# Substitutions in a nanobody against an excinuclease ABC C subunit domain protein

The target is the excinuclease ABC C subunit domain protein from Alphaproteobacteria.

Target sequence: MRNGKQMSYFVYILTNQRNGTLYVGVTNDIARRAWEHREGTGSQFTRKYGVHRLVYAETHDDAEQAIRREKALKEWKRDWKIELIEGANPEWNDLTETLNR

Starting nanobody, numbered sequentially along the chain: EVQLVESGGGLVQPGGSLTLSCAASGSISSTDTMAWYRQAPGKKRELVAGILTAVLKTYMDSVKGRFTISRDNAKNSVYLQMNSLRAEDTAVYYCAALLPSDDGPGKRYWGQGTLVTVSS

The predicted pose of the binder on its target:
Amino acid sequence: MRNGKQMSYFVYILTNQRNGTLYVGVTNDIARRAWEHREGTGSQFTRKYGVHRLVYAETHDDAEQAIRREKALKEWKRDWKIELIEGANPEWNDLTETLNR
Amino acid sequence: EVQLVESGGGLVQPGGSLTLSCAASGSISSTDTMAWYRQAPGKKRELVAGILTAVLKTYMDSVKGRFTISRDNAKNSVYLQMNSLRAEDTAVYYCAALLPSDDGPGKRYWGQGTLVTVSS
């Protein structure tokens, strides 16, 4: 699984719809994690509420930094999370749709 | 400080192709979000394409299948390949970088813009 290269870590936001319920997570494999959430094998919360559209992601080179960032984002007010999403993805597109291209 | 320099704009006939380039310098990571925006006369600036990670990309609906965003981390550059150009793609195209911040959504930096004109 792990290779000899530096690992990348991702802090991401899922939603169920535009302006919907937001879920913040962290992973070292965004493609696999996004697939797991869409298949219902990601988390109990995201499965229960259908929160599986990937609308934001950012990369960190350090696991501790990524975890601190995830914790910080979870405590952010909703408007800040929306501003983060819309700054790079104003249409709330599902970012996983370009993985198969 | 982040500096972005666009190039590659010009005049092209409908159906033609152009490649826009954006060279980034300064305090920018190869993993920061990069995007292309455009602004036509009398319209608001709109996102055309974005690359948030090495594999995650987004496109406005009207350019899907015609435009491709890509990144060359060794050159710290981002590109927009524009194919099957139409008159409505005429605009000034801007490169943008979004750098995350610990205490808010982060800062957005802009390049100077490069003009693309699609005309017979």

Every structure and effect described here is computed by prediction, not measured.

## Tyr59 to Trp, Leu98 to Phe and Arg108 to Asp

Together, these substitutions are expected to hurt badly, so the starting design remains the incumbent, or best so far. In it, Tyr59 lies against target Thr98 and makes a backbone hydrogen bond to Asn93, Leu98 rests on target Gly87 and Ala88, and Arg108 grazes Gly87. The mutant cannot be placed reliably on the target. The larger rings may not fit, but no single substitution can be blamed.

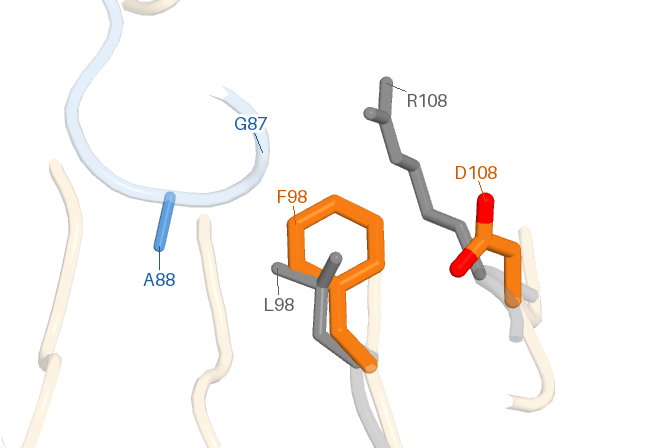
Leu98 to Phe and Arg108 to Asp, overlaid on the earlier pose near target Gly87 and Ala88, with old side chains gray, new ones orange and target residues blue. Dashes in these pictures mark polar contacts in a single prediction; only those that persist from model to model count as bonds in the text.

## Thr53 to Val

Changing Thr53 to Val in CDR2 is expected to hurt. Valine keeps threonine's contacts with target Phe10 and Ala57 and adds Glu58 and Thr59. Elsewhere, binder Thr31 gains a hydrogen bond to target Thr59, while binder Tyr59 stops resting on target Thr98. The contacts do not readily explain the setback.

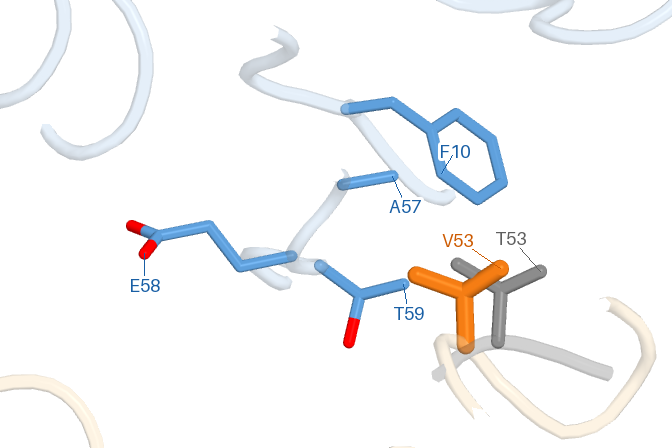
Thr53 to Val, with target Phe10, Ala57, Glu58 and Thr59.

## Leu52 to Pro

The prediction for Leu52 to Pro is that it hurts. This CDR2 leucine nestles against target Tyr56, Ala88 and Leu95, whereas the mutant has no dependable pose. Proline probably covers less of this hydrophobic patch and may distort the loop.

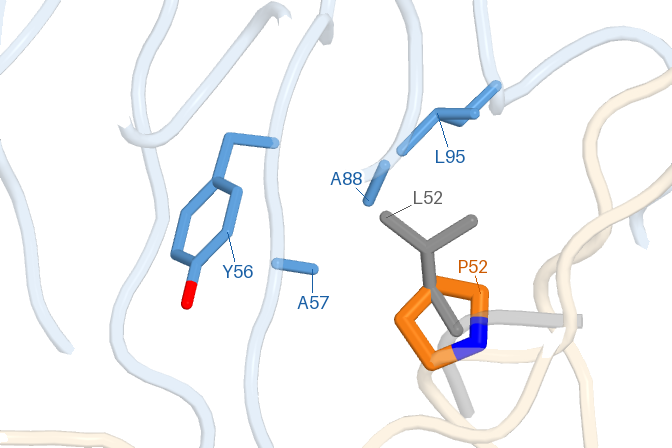
Leu52 to Pro, with target Tyr56, Ala57, Ala88 and Leu95.

## Ala54 to Glu, Val55 to Glu and Gly104 to Ser

Little change is expected from this trio, and the incumbent stays. Binder position 54 has no consistent contact either way, and 104 still skims target Trp76 and Trp80. Position 55 trades packing against target Leu99 for a backbone hydrogen bond to Thr98. Binder Asp102 gains a salt bridge to target Arg69 and a backbone hydrogen bond to Trp76, while binder Thr58 loses target Leu95. Gains and losses may cancel.

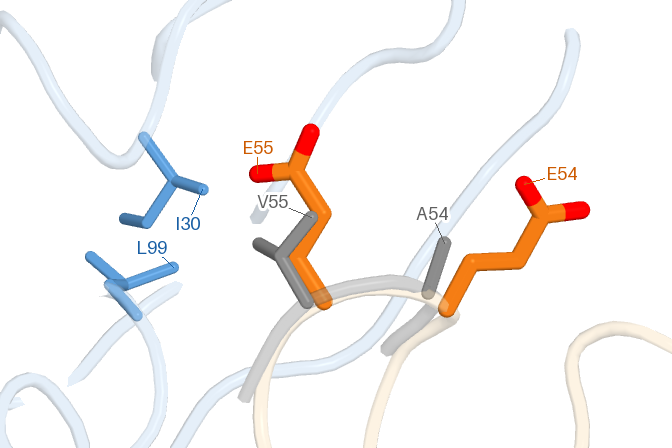
Val55 to Glu and Ala54 to Glu, with target Ile30 and Leu99.

## Thr58 to Asn

Changing Thr58 to Asn in CDR2 is expected to help, and this mutant becomes the incumbent. Threonine hydrogen-bonds to target Asn93 and touches Leu95. Asparagine keeps both contacts, lies against target Asn89, and adds hydrogen bonds to Asn89 and the Ala88 backbone. Its amide, both donor and acceptor, seems well suited to this polar loop. That apparently outweighs binder Asp61 coming near the like-charged target Glu91.

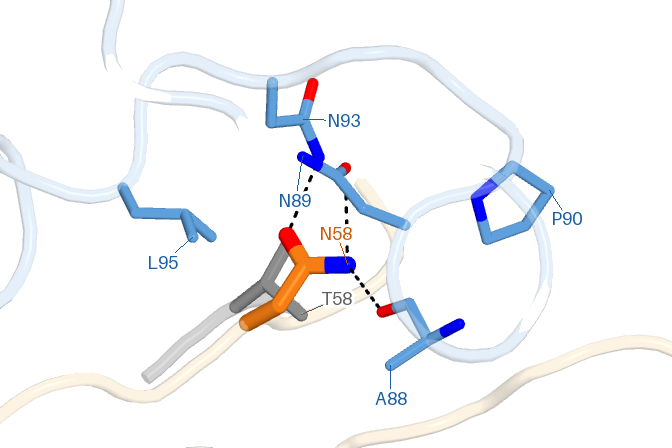
Thr58 to Asn, with target Ala88, Asn89, Pro90, Asn93 and Leu95.

## Lys57 to Tyr, Ser101 to Asp and Pro105 to Lys

This combination is expected to hurt greatly relative to the Asn58 incumbent. Tyr57 keeps the backbone hydrogen bond to target Thr98 and adds packing there, but Asp101 loses serine's backbone bond to target Arg69. Where Pro105 rests on target Trp80 and Glu83, lysine meets Trp76 and Trp80 and forms a salt bridge with Glu83.

Binder Gly104 picks up a backbone bond to Arg69, yet binder Leu52 loses target Tyr56 and binder Leu98 loses target Gly87. The new polar contacts may be poor compensation for disturbed packing.

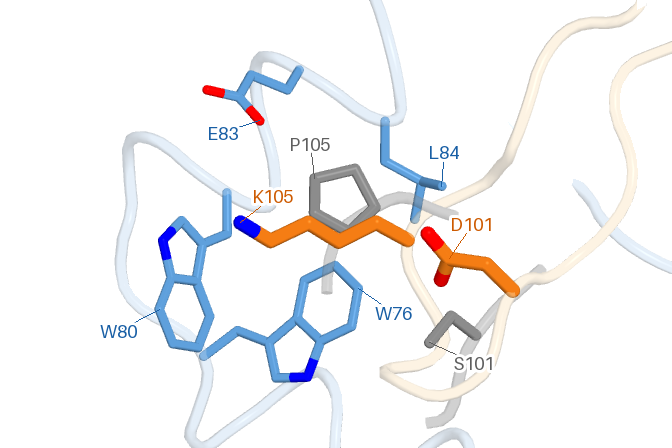
Pro105 to Lys and Ser101 to Asp, with target Trp76, Trp80, Glu83 and Leu84.

## Ser101 to Trp

In CDR3, Ser101 to Trp is predicted to hurt. The backbone hydrogen bond to target Arg69 survives, and binder Pro105 gains target Leu84, so the contacts leave the loss unexplained. The bulky ring finds no partner of its own.

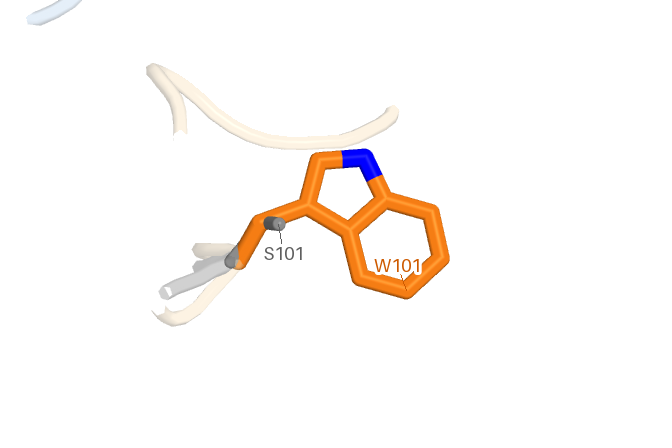
Ser101 to Trp, with no target residue close enough to draw.

## Gly104 to Ser

On its own, Gly104 to Ser is expected to be neutral and is not kept. Either residue only brushes target Trp76 and Trp80. Binder Thr53 gains contact with target Glu58, and binder Val55 a backbone hydrogen bond to target Thr98, without evident benefit.

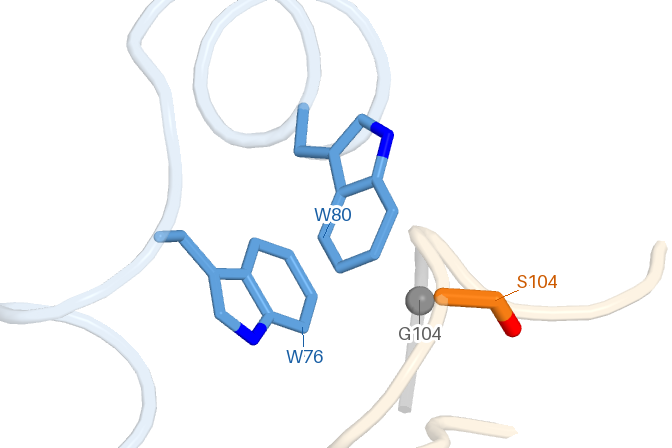
Gly104 to Ser, with target Trp76 and Trp80.

## Arg108 to Ser

No real difference is predicted for Arg108 to Ser, so the incumbent stands. This CDR3 arginine scarcely reaches target Gly87, and serine makes no lasting contact, suggesting that the long, charged side chain contributes little.

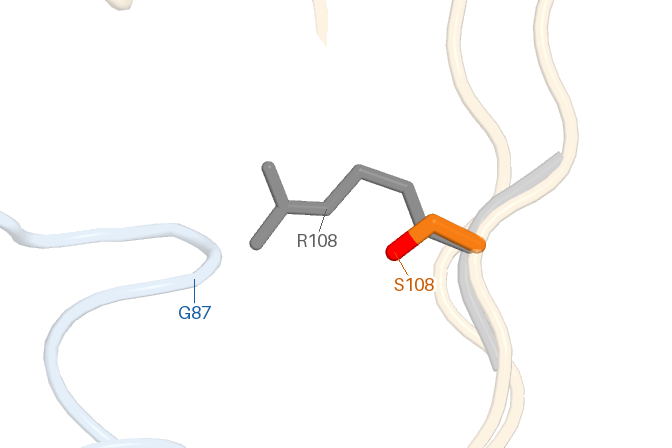
Arg108 to Ser, with target Gly87.

## Pro105 to Ile

Pro105 to Ile is expected to hurt. Packing shifts from target Trp80 and Glu83 to Glu83 and Leu84. Binder Gly104 gains a backbone hydrogen bond to target Arg69, but binder Leu98 loses target Gly87, just as in the Lys105 mutant. Proline's rigid ring may hold CDR3 in a shape that fits this helix.

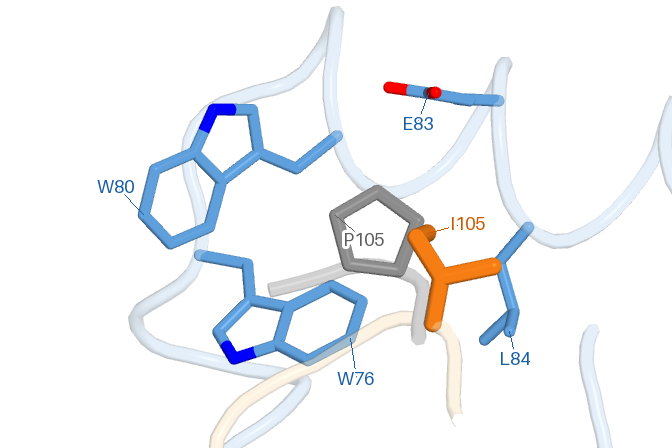
Pro105 to Ile, with target Trp76, Trp80, Glu83 and Leu84.

## Arg108 to Met

With Arg108 to Met, predicted binding stays about level, and arginine is retained. Methionine likewise just grazes target Gly87. Binder Pro105 gains target Leu84 while binder Leu98 loses Gly87, perhaps an even trade.

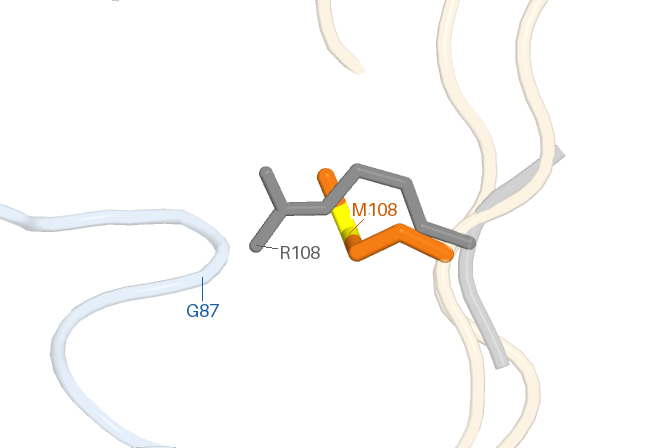
Arg108 to Met, with target Gly87.

## Leu56 to Gly, Pro100 to Asp and Gly104 to Phe

These three are expected to hurt severely. In the incumbent, Leu56 sits against target Leu54, Leu95 and Leu99, while Pro100 only skims target Glu58 and Arg69, and Gly104 target Trp76 and Trp80. The mutant's placement is uncertain. Stripping a side chain from the leucine cluster is a plausible cause, though the CDR3 substitutions could also contribute.

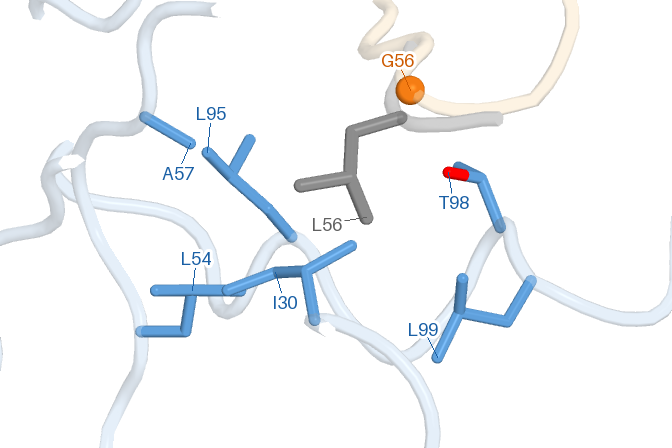
Leu56 to Gly, overlaid on the earlier pose, with target Ile30, Leu54, Ala57, Leu95, Thr98 and Leu99.

## Leu98 to Tyr

The expectation for Leu98 to Tyr is that it hurts. The side chain's contact moves from target Gly87 to Leu84. Binder Lys64 gains a salt bridge to target Glu97, and binder Arg108 a hydrogen bond to the Gly87 backbone. Even so, leucine may fit the shallow surface at this glycine better than an aromatic ring does.

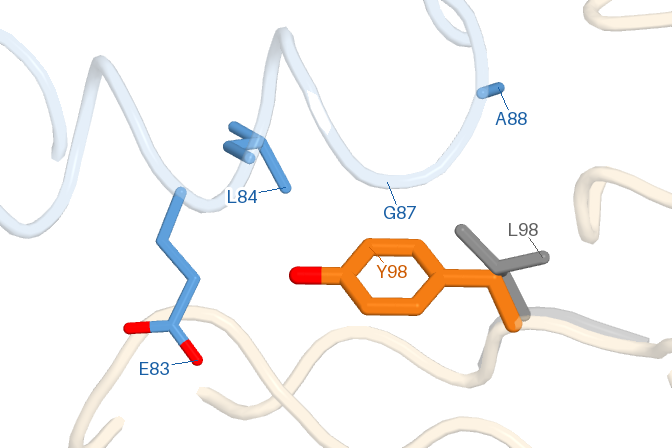
Leu98 to Tyr, with target Glu83, Leu84, Gly87 and Ala88.

## Ser30 to Ile, Pro100 to Ile and Arg108 to Lys

Together, these substitutions are expected to help, and all three join Asn58 in the incumbent. In CDR1, Ile30 reaches target Thr59, where serine had no stable contact. Ile100 settles against target Arg69, which proline only brushed, and Lys108 stays marginal at target Gly87.

Binder Thr31 swaps packing against target Thr59 for a hydrogen bond to its backbone, and now touches target Glu58 and His60. The isoleucines plausibly extend the packed surface, but neither is tested alone.

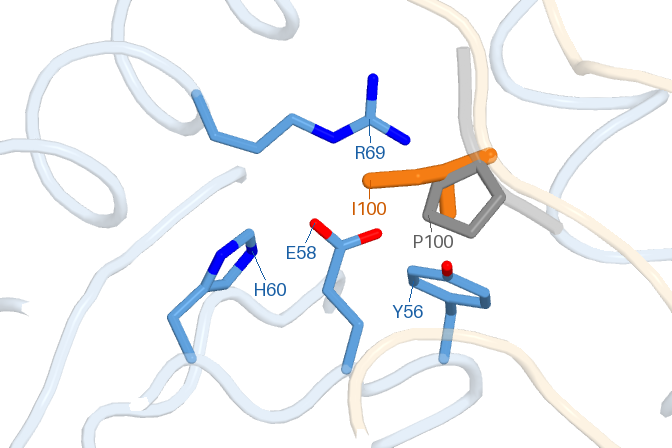
Pro100 to Ile, with target Tyr56, Glu58, His60 and Arg69.

## Asp102 to Asn, Gly104 to Ser and Gly106 to Pro

This CDR3 mutant is expected neither to help nor to hurt, and is set aside. Whereas Asp102 hardly reaches target Trp76, asparagine makes a backbone hydrogen bond to it, hydrogen-bonds to target Arg69, and lies against Arg69 and Ala72. Pro106 adds contact with target Leu84, and Ser104 remains peripheral. Lost packing of binder Lys57 against target Thr98, and of binder Leu98 against target Ala88, may offset these gains.

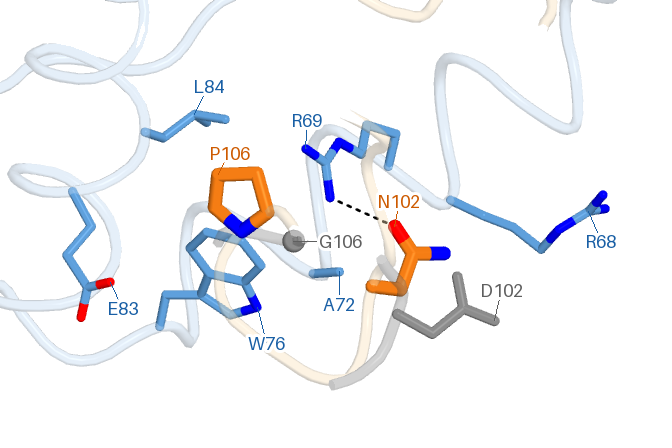
Asp102 to Asn and Gly106 to Pro, with target Arg68, Arg69, Ala72, Trp76, Glu83 and Leu84.

## Lys57 to Thr, Asp102 to Asn and Gly104 to Ser

As a set, these are predicted to hurt. Asn102 again bonds to target Arg69 and Trp76, and Ser104 still skims the target's Trp76 and Trp80. Thr57 keeps the backbone hydrogen bond to target Thr98 but loses lysine's packing there. Packing also lapses between binder Leu47 and target Ala88, and between binder Asn58 and target Asn89. The shorter residue at 57 is a suspect, although this mutant also lacks the previous one's Pro106.

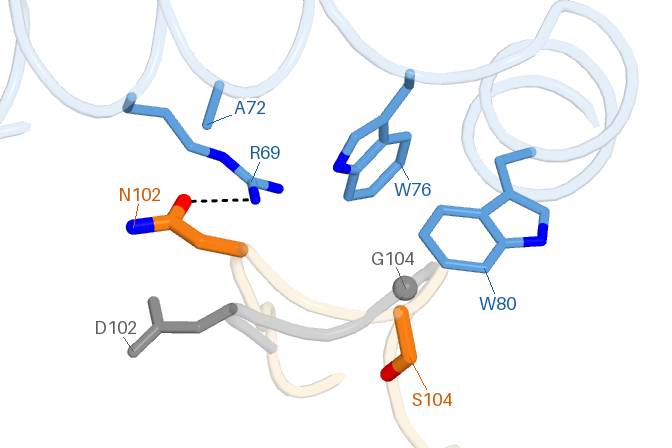
Asp102 to Asn and Gly104 to Ser, with target Arg69, Ala72, Trp76 and Trp80.

## Val55 to Glu

Val55 to Glu alone is expected to change little, leaving the incumbent in place. Valine makes a backbone hydrogen bond to target Thr98 and rests on Leu99, while glutamate only grazes both. These contacts appear dispensable.

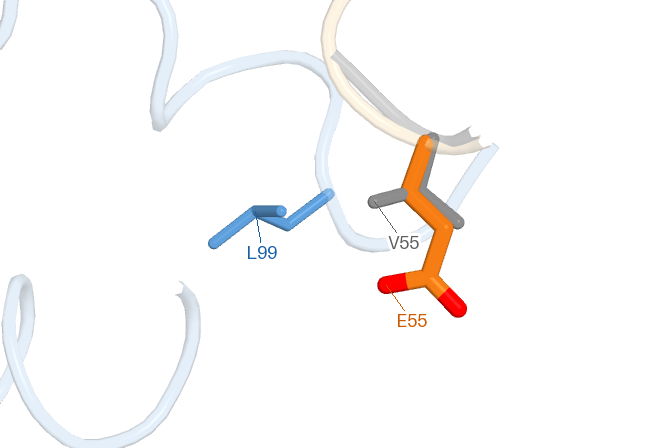
Val55 to Glu, with target Leu99.

## The design with Ser30 to Ile, Thr58 to Asn, Pro100 to Ile and Arg108 to Lys

The best design overall carries these four substitutions. Its interface is confidently modelled, and it is predicted to bind far better than the starting nanobody.

Final sequence: EVQLVESGGGLVQPGGSLTLSCAASGSISITDTMAWYRQAPGKKRELVAGILTAVLKNYMDSVKGRFTISRDNAKNSVYLQMNSLRAEDTAVYYCAALLISDDGPGKKYWGQGTLVTVSS

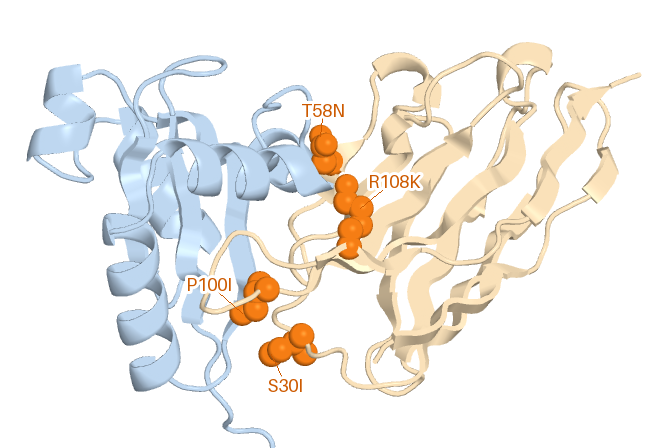
The whole final complex, with the target pale blue, the binder pale orange and side chains that differ from the start as orange spheres.

## What this target wants from a binder

The predictions favor a CDR2 that combines hydrophobic packing with hydrogen bonds. Binder Leu52 and Leu56 cover the patch around target Leu95, and the Asn58 amide engages target Ala88, Asn89 and Asn93. A long side chain at binder position 57 may help cover target Thr98.

In CDR3, they favor Leu98 against target Gly87 and Ala88, and Pro105 against target Trp80 and Glu83. Binder Ile30 and Ile100, favored as a set with Lys108, add packing against target Thr59 and Arg69. Binder positions 55, 104 and 108 tolerate the single substitutions tried.

The predictions argue against proline at binder position 52, valine at 53, aromatic rings at 98 or 101, and replacing Pro105. Less certainly, they disfavor removing the Leu56 side chain. Extra hydrogen bonds or salt bridges often bring no predicted benefit when existing packing is lost.